A glutamate flanked by isoleucine and glycine sits in a loop at the center of this site on the YgiT-type zinc finger domain-containing protein from the Bacillus cereus group. The binder is a helical miniprotein of 92 residues. All structures and outcomes here are computed predictions, with nothing measured in a lab.

Target sequence: MSKYEKPKCDCGEELVYWTQPVQTLVYRINKSGRKAKKPYRNGILIEGCVDRLVCDKCESEYDIEFDEKSRVIRGGVYSY

Starting binder: GLEKLEEVIKEVKDPELKFILGHYLMRLERAEKKSYERAARQVKHIAYSLISILKQLKFSSEEDRELAKEFVKLVKQYAYEKYGVQVKEDLN

A model of the two together, with the target as the first chain:
Amino acid sequence: MSKYEKPKCDCGEELVYWTQPVQTLVYRINKSGRKAKKPYRNGILIEGCVDRLVCDKCESEYDIEFDEKSRVIRGGVYSY
Amino acid sequence: GLEKLEEVIKEVKDPELKFILGHYLMRLERAEKKSYERAARQVKHIAYSLISILKQLKFSSEEDRELAKEFVKLVKQYAYEKYGVQVKEDLN
């Protein structure tokens, strides 16, 4: 029976999903020469390239992987 | 391999789309450096993530939309040819 269990660090702590998403923002440059305070275009937020699973306790890092039901499972030790 | 994807990106006019496609190409390149089994799983996730994002995107032109569709087609071909991975979603 493939009962789902949350991924855990080798230290036993539950891992958190660490993400650094990327978004394109476009601003005008004012007559003052400064970037406008607000963008006139907000691009869609997309998944980051360094997303990983992290242990808040010991700071260990692991690859994010997915089982066949697209549930989060732990991969190997994270390498940049 | 992945060189045809770069050719498609070069034709894209909207800077946001160009960035998104380049970002996903980079993710595929990083996945390729891993072991075969891990790369296959990551390429599958990357492909579905790409398609999901493109379905949410409001394209600036029909030309760019067609380029995005071509990009997805090439990613699906790459995933199948290199890793035997079937990507069952599509961009319409």

That glutamate is target Glu47, and binder helices 2 and 3 both reach it. Helix 2 also covers target Ile46 and Cys49, while helix 3 extends to an acidic target strand carrying Asp63 and Glu65. Every change is made in the binder, on the best design so far, called the parent sequence.

## Variant 1: positions 24, 53, 56, 86

The variant with Tyr24 to Phe, Ile53 to Val, Gln56 to Glu and Gln86 to Glu is predicted to bind worse, and is dropped. In the parent sequence, Ile53 and Gln56 of helix 3 rest against target Ile46 and Ile44, respectively. Valine shortens one side chain and glutamate adds charge to the other, but without a reliable model of the complex, the cause stays open.

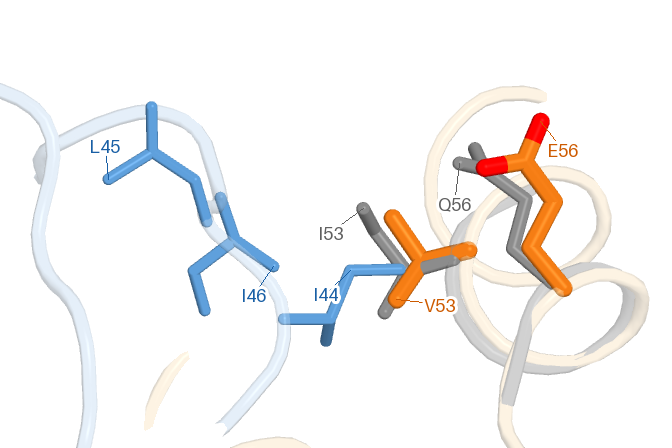
Ile53 to Val and Gln56 to Glu near target Ile44, Leu45 and Ile46, with old side chains gray, new ones orange and target residues blue. In every panel, a dashed line is a polar contact in that particular model; the discussion ignores those that don't recur across predictions.

## Variant 2: positions 24, 41, 53, 56

Tyr24 to Met, Arg41 to His, Ile53 to Met and Gln56 to Tyr versus the parent sequence: predicted binding strongly favors the parent. Histidine is a poor substitute in binder Arg41's salt bridge to target Glu65, and the other changes reshape the surface facing the target loop. The variant cannot be placed with confidence, so no single change takes the blame.

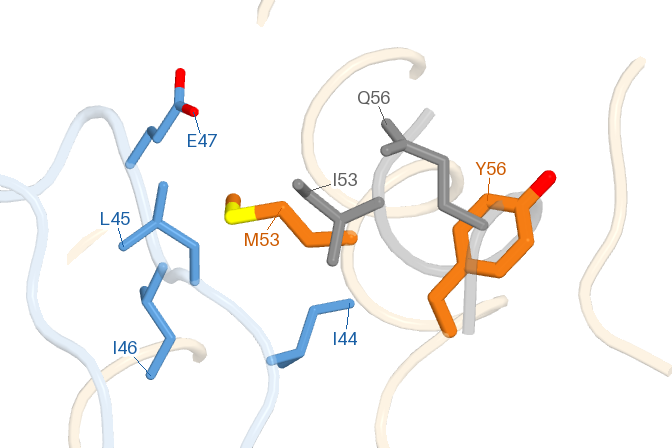
Ile53 to Met and Gln56 to Tyr beside target Ile44 through Glu47.

## Variant 3: position 41

The predicted effect of binder Arg41 to Asn on binding is favorable. This helix 3 residue gives up its salt bridge to target Glu65, lies against that glutamate instead, and hydrogen-bonds to the backbone of target Phe66. Binder Arg38 gains packing against target Glu65 and Gly75, and binder Arg30 bonds to the backbone of target Cys49. The shorter side chain may let the helices settle closer. This becomes the parent sequence.

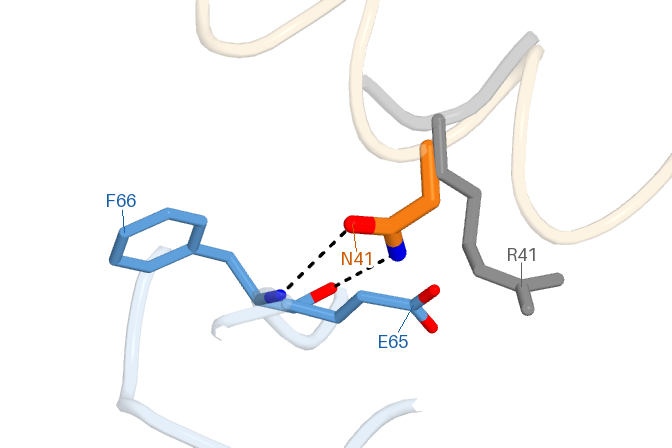
Binder Arg41 to Asn beside target Glu65 and Phe66.

## Variant 4: positions 11, 27, 49, 87

The variant with Glu11 to Arg, Arg27 to Lys, Ser49 to Asn and Val87 to Ile is expected to bind about as well, and is not kept. Lys27 exchanges a salt bridge with target Glu47 for a hydrogen bond to the Gly48 backbone. Binder positions 45 and 49 lose their hydrogen bonds to Glu47 while Tyr24 gains one, so gains and losses may cancel. Positions 11 and 87 make no lasting contact.

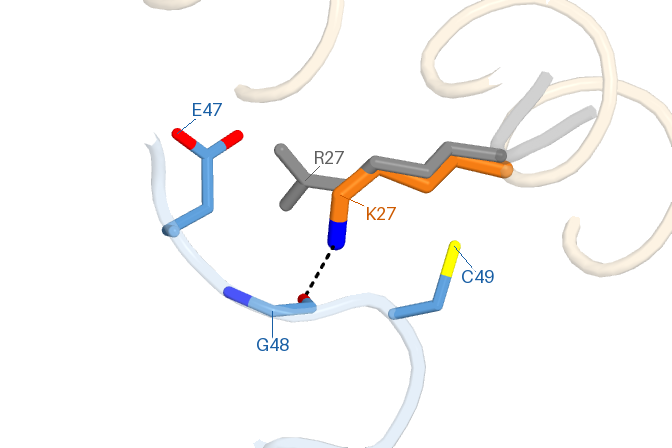
Arg27 to Lys beside target Glu47, Gly48 and Cys49.

## Variant 5: positions 24, 41, 42, 49

Tyr24 to Phe, Asn41 to Arg, Gln42 to Glu and Ser49 to Asn versus the parent sequence: a large predicted advantage to the parent. No dependable complex emerges. Besides undoing the useful Asn41, the variant puts a negative charge where Gln42 hydrogen-bonds to target Asp63 and Glu65. Repulsion is plausible, though not tested alone.

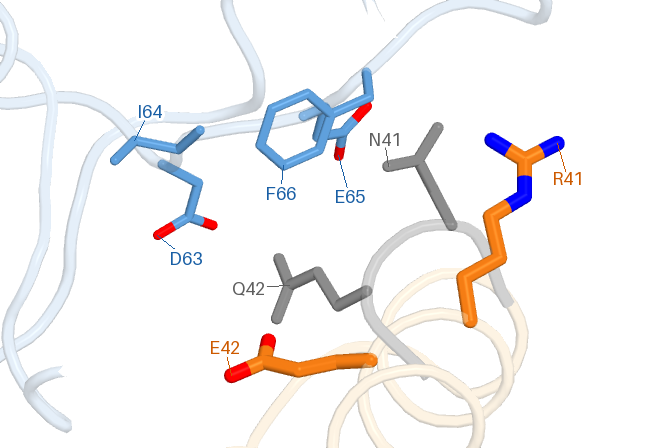
Asn41 to Arg and Gln42 to Glu along target Asp63 through Phe66.

## Variant 6: positions 24, 57

The computed effect of Tyr24 to Val with Leu57 to Phe is strongly detrimental. Phe57, in a binder loop, packs against target Ile44, which leucine only grazes. Val24, however, loses tyrosine's light touch on target Ile46 and Glu47, and binder Ser49 loses its hydrogen bond to Glu47. Valine's poor fit in helices may contribute, but the two changes are not separated.

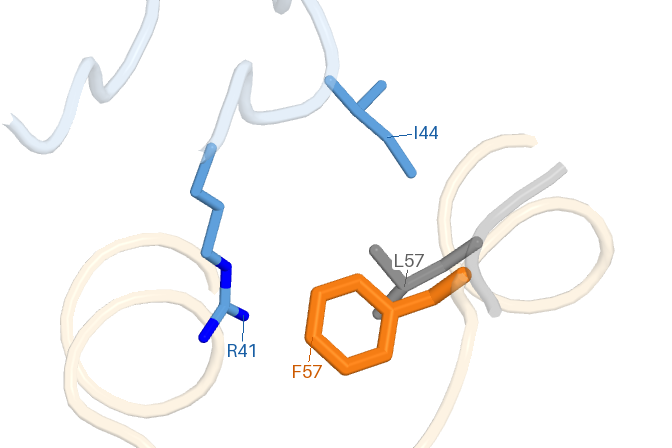
Leu57 to Phe near target Arg41 and Ile44.

## Variant 7: position 16

The Glu16 to Asp variant is predicted to bind far worse. On helix 2, Glu16 pairs with target Arg41, lies against Gly43 and hydrogen-bonds to the Ile44 backbone. Aspartate, one carbon shorter, keeps only the salt bridge. Binder Asp14 also loses target Arg41, and binder Ile20 loses target Ile46. Since the charge is unchanged, reach appears to matter.

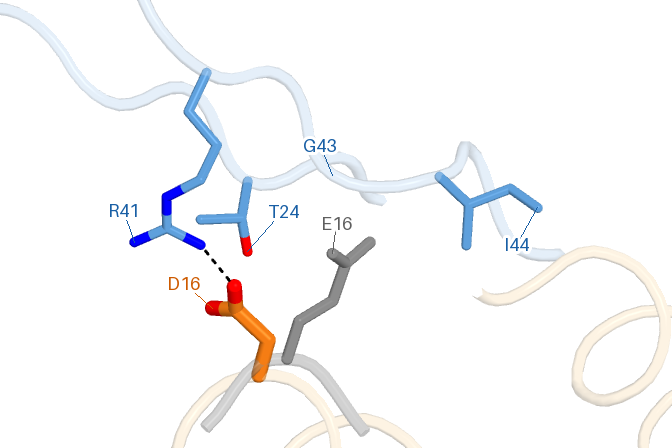
Glu16 to Asp among target Thr24, Arg41, Gly43 and Ile44.

## Variant 8: positions 16, 24, 34, 56

Glu16 to Ile, Tyr24 to Phe, Lys34 to Met and Gln56 to Glu versus the parent sequence: the parent is far ahead in modelled binding. Nonpolar side chains cannot replace the salt bridges from Glu16 to target Arg41 and from Lys34 to target Asp63. That is a likely cost, although the variant's placement is too uncertain to inspect.

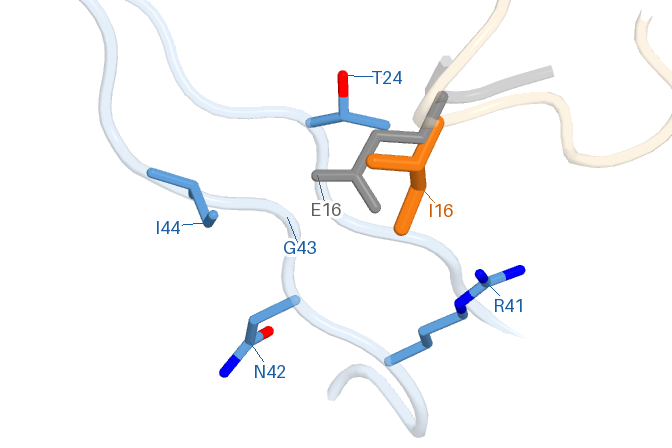
Glu16 to Ile near target Thr24 and Arg41 through Ile44.

## Variant 9: positions 41, 45

Asn41 to Ser with His45 to Phe has a strongly harmful effect on predicted binding. Serine loses asparagine's hold on target Glu65 and Phe66. Phe45 touches target Glu47 and Phe66, but its ring cannot supply histidine's hydrogen bond to Glu47. Binder Arg38 also loses some packing, so either change, or both, may unsettle helix 3.

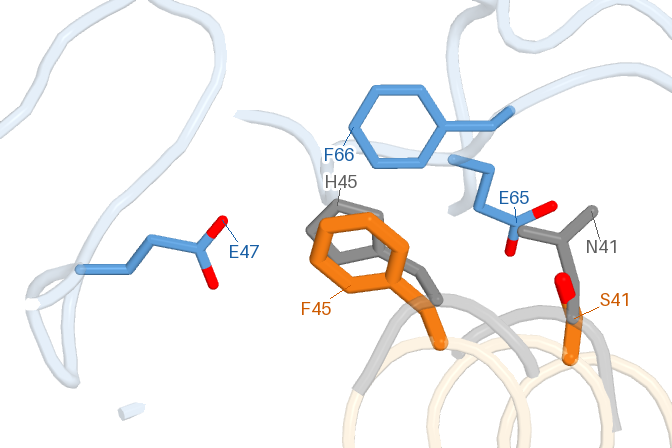
His45 to Phe and Asn41 to Ser beside target Glu47, Glu65 and Phe66.

## Variant 10: positions 19, 27

The variant with Phe19 to Tyr and Arg27 to Tyr is expected to bind much worse. In the parent sequence, Phe19 sits against target Val22 and Ile46, and Arg27 pairs with target Glu47. A hydroxyl on the nonpolar patch or the lost positive charge could each hurt, but there is no trustworthy pose to distinguish them.

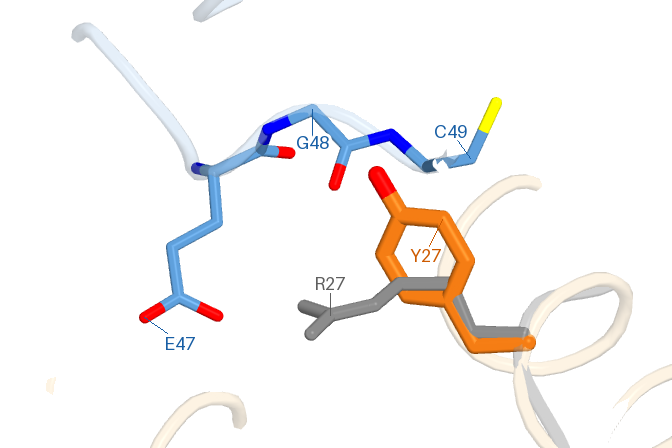
Arg27 to Tyr, laid onto the earlier design's pose, beside target Glu47, Gly48 and Cys49.

## Variant 11: positions 23, 30, 38, 45

His23 to Asn, Arg30 to Asn, Arg38 to His and His45 to Glu versus the parent sequence: a wide predicted lead for the parent. His23 normally nestles against target Ile46, Gly48 and Cys49, while Arg30 reaches target Tyr78 and Arg38 pairs with target Glu65. These side chains all shrink, and an acid replaces the histidine bonded to target Glu47. With no clear binding mode, any of these could be responsible.

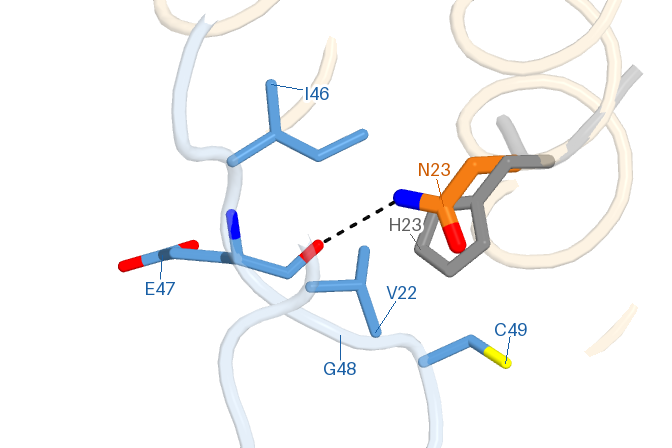
His23 to Asn beside target Val22 and Ile46 through Cys49.

## Variant 12: positions 27, 56

The effect of Arg27 to Lys with Gln56 to Glu on computed binding is favorable. Lys27 retains packing against target Glu47 and Cys49 and adds a hydrogen bond to the Gly48 backbone. Unlike in variant 4, it also keeps the Glu47 salt bridge, which may help. Glu56 still lies against target Ile44, while binder Ile20 loses target Ile46. Neither change is isolated, and both enter the parent sequence.

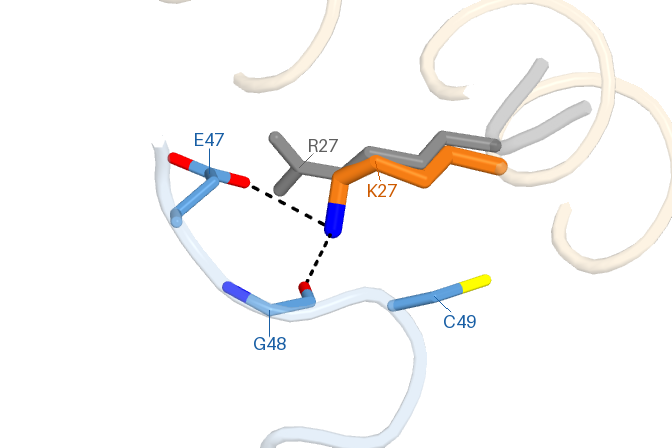
Arg27 to Lys with target Glu47, Gly48 and Cys49.

## Variant 13: positions 32, 53, 57, 82

The variant with Glu32 to Gln, Ile53 to Ala, Leu57 to Phe and Lys82 to Val is predicted to bind better. Ala53 largely withdraws from target Ile44 and Ile46, while binder Phe57 and Ile20 gain packing against Ile44. Positions 32 and 82 make no regular target contact. Phe57 also appears in the much poorer variant 6, so perhaps alanine makes room for the ring, or Val24 causes that earlier loss. All four changes carry forward.

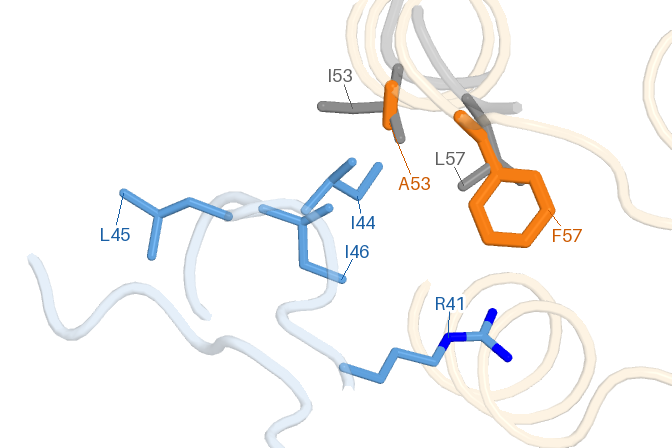
Ile53 to Ala and Leu57 to Phe near target Arg41, Ile44, Leu45 and Ile46.

## Variant 14: positions 38, 53

Arg38 to Lys and Ala53 to Phe versus the parent sequence: modelled binding heavily favors the parent. Arg38 pairs with target Glu65 and lies across Gly75 and Gly76, which may suit its flat tip better than lysine's small one. Phe53 could instead crowd the target's isoleucines. Both remain guesses, since the variant finds no convincing placement.

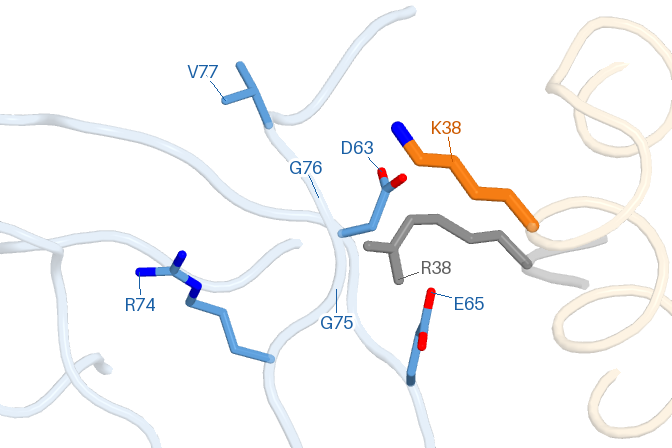
Arg38 to Lys near target Asp63, Glu65 and Arg74 through Val77.

## Variant 15: position 34

The predicted effect of Lys34 to Glu is severely detrimental. From the loop between helices 2 and 3, Lys34 forms a salt bridge with target Asp63 and hydrogen-bonds to target Ser79. Glutamate keeps none of this, probably because Asp63 repels it. Binder Arg38 picks up a salt bridge to Asp63, apparently too little to compensate.

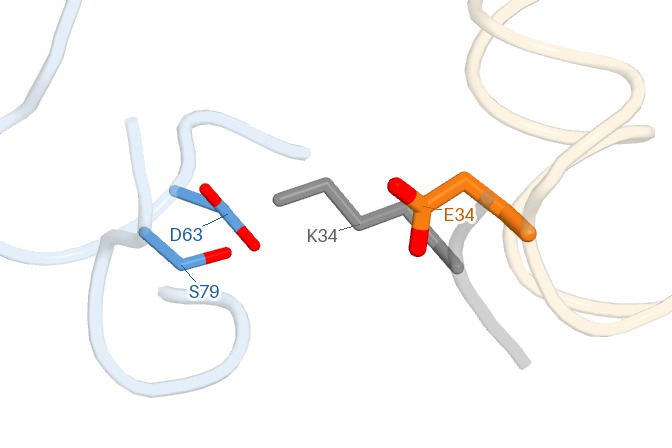
Lys34 to Glu beside target Asp63 and Ser79.

## Variant 16: positions 24, 30

The variant with Tyr24 to His and Arg30 to Leu is expected to bind worse, and is dropped. In the parent sequence, Arg30 hydrogen-bonds to target Tyr78 and the backbones of Cys49 and Ser79, and leans on Tyr80. Leucine merely brushes Cys49. His24 meanwhile loses tyrosine's packing against target Glu47, so either change could account for the decline.

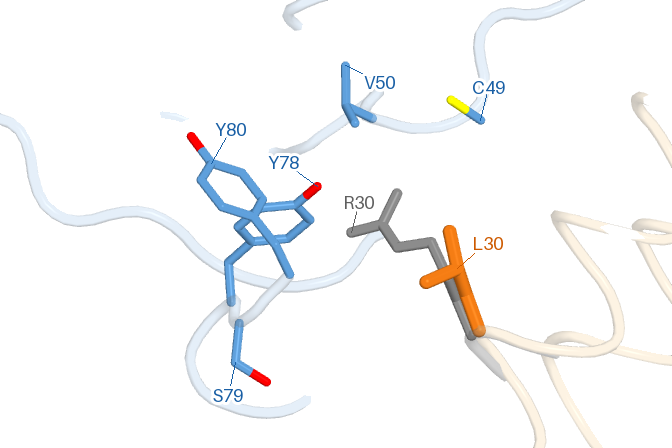
Arg30 to Leu among target Cys49, Val50, Tyr78, Ser79 and Tyr80.

## What the predictions favor

Variant 13 is the best design, with far better predicted binding than the start. It carries Arg27 to Lys, Glu32 to Gln, Arg41 to Asn, Ile53 to Ala, Gln56 to Glu, Leu57 to Phe and Lys82 to Val.

Final binder: GLEKLEEVIKEVKDPELKFILGHYLMKLERAQKKSYERAANQVKHIAYSLISALKEFKFSSEEDRELAKEFVKLVKQYAYEVYGVQVKEDLN

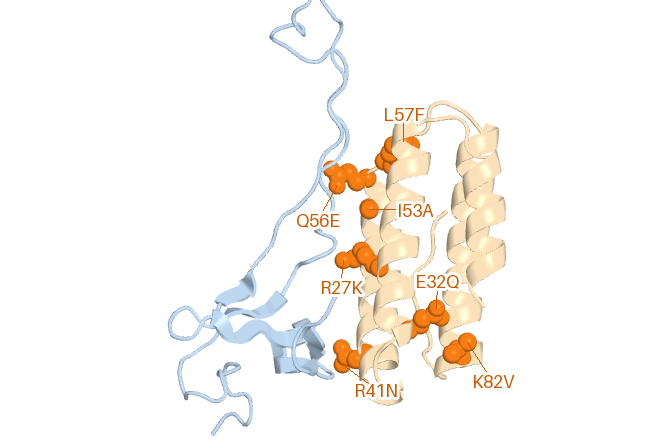
The final complex, with the target pale blue, the binder pale orange and side chains that differ from the start as orange spheres.

The clearest preferences come from single changes. The predictions favor glutamate at binder position 16, long enough to reach both target Arg41 and the Ile44 backbone; lysine at 34, facing target Asp63; and a compact asparagine at 41, bonding to the backbone of target Phe66.

Grouped changes give more tentative guidance. Around target Glu47, the favored design offers positive charge at Lys27, hydrogen bonds from His23, His45 and Ser49, and a packing ring at Tyr24. Binder Arg30 reaches the target's tail, while Arg38 and the neutral Gln42 meet its acidic strand. Nonpolar binder residues Phe19, Ile20, Met26 and Phe57 together cover target Val22, Ile44, Ile46 and Cys49, with a small residue at 53 alongside.

The predictions argue against shortening Glu16 or reversing the charge of Lys34. Less firmly, they discourage acids at binder positions 42 and 45, a bulky ring at 53, and replacing Tyr24, Arg30 or Arg38. Matching charge appears to be only part of the task, since each side chain also needs the length and shape to meet its partner, which is often the target's backbone.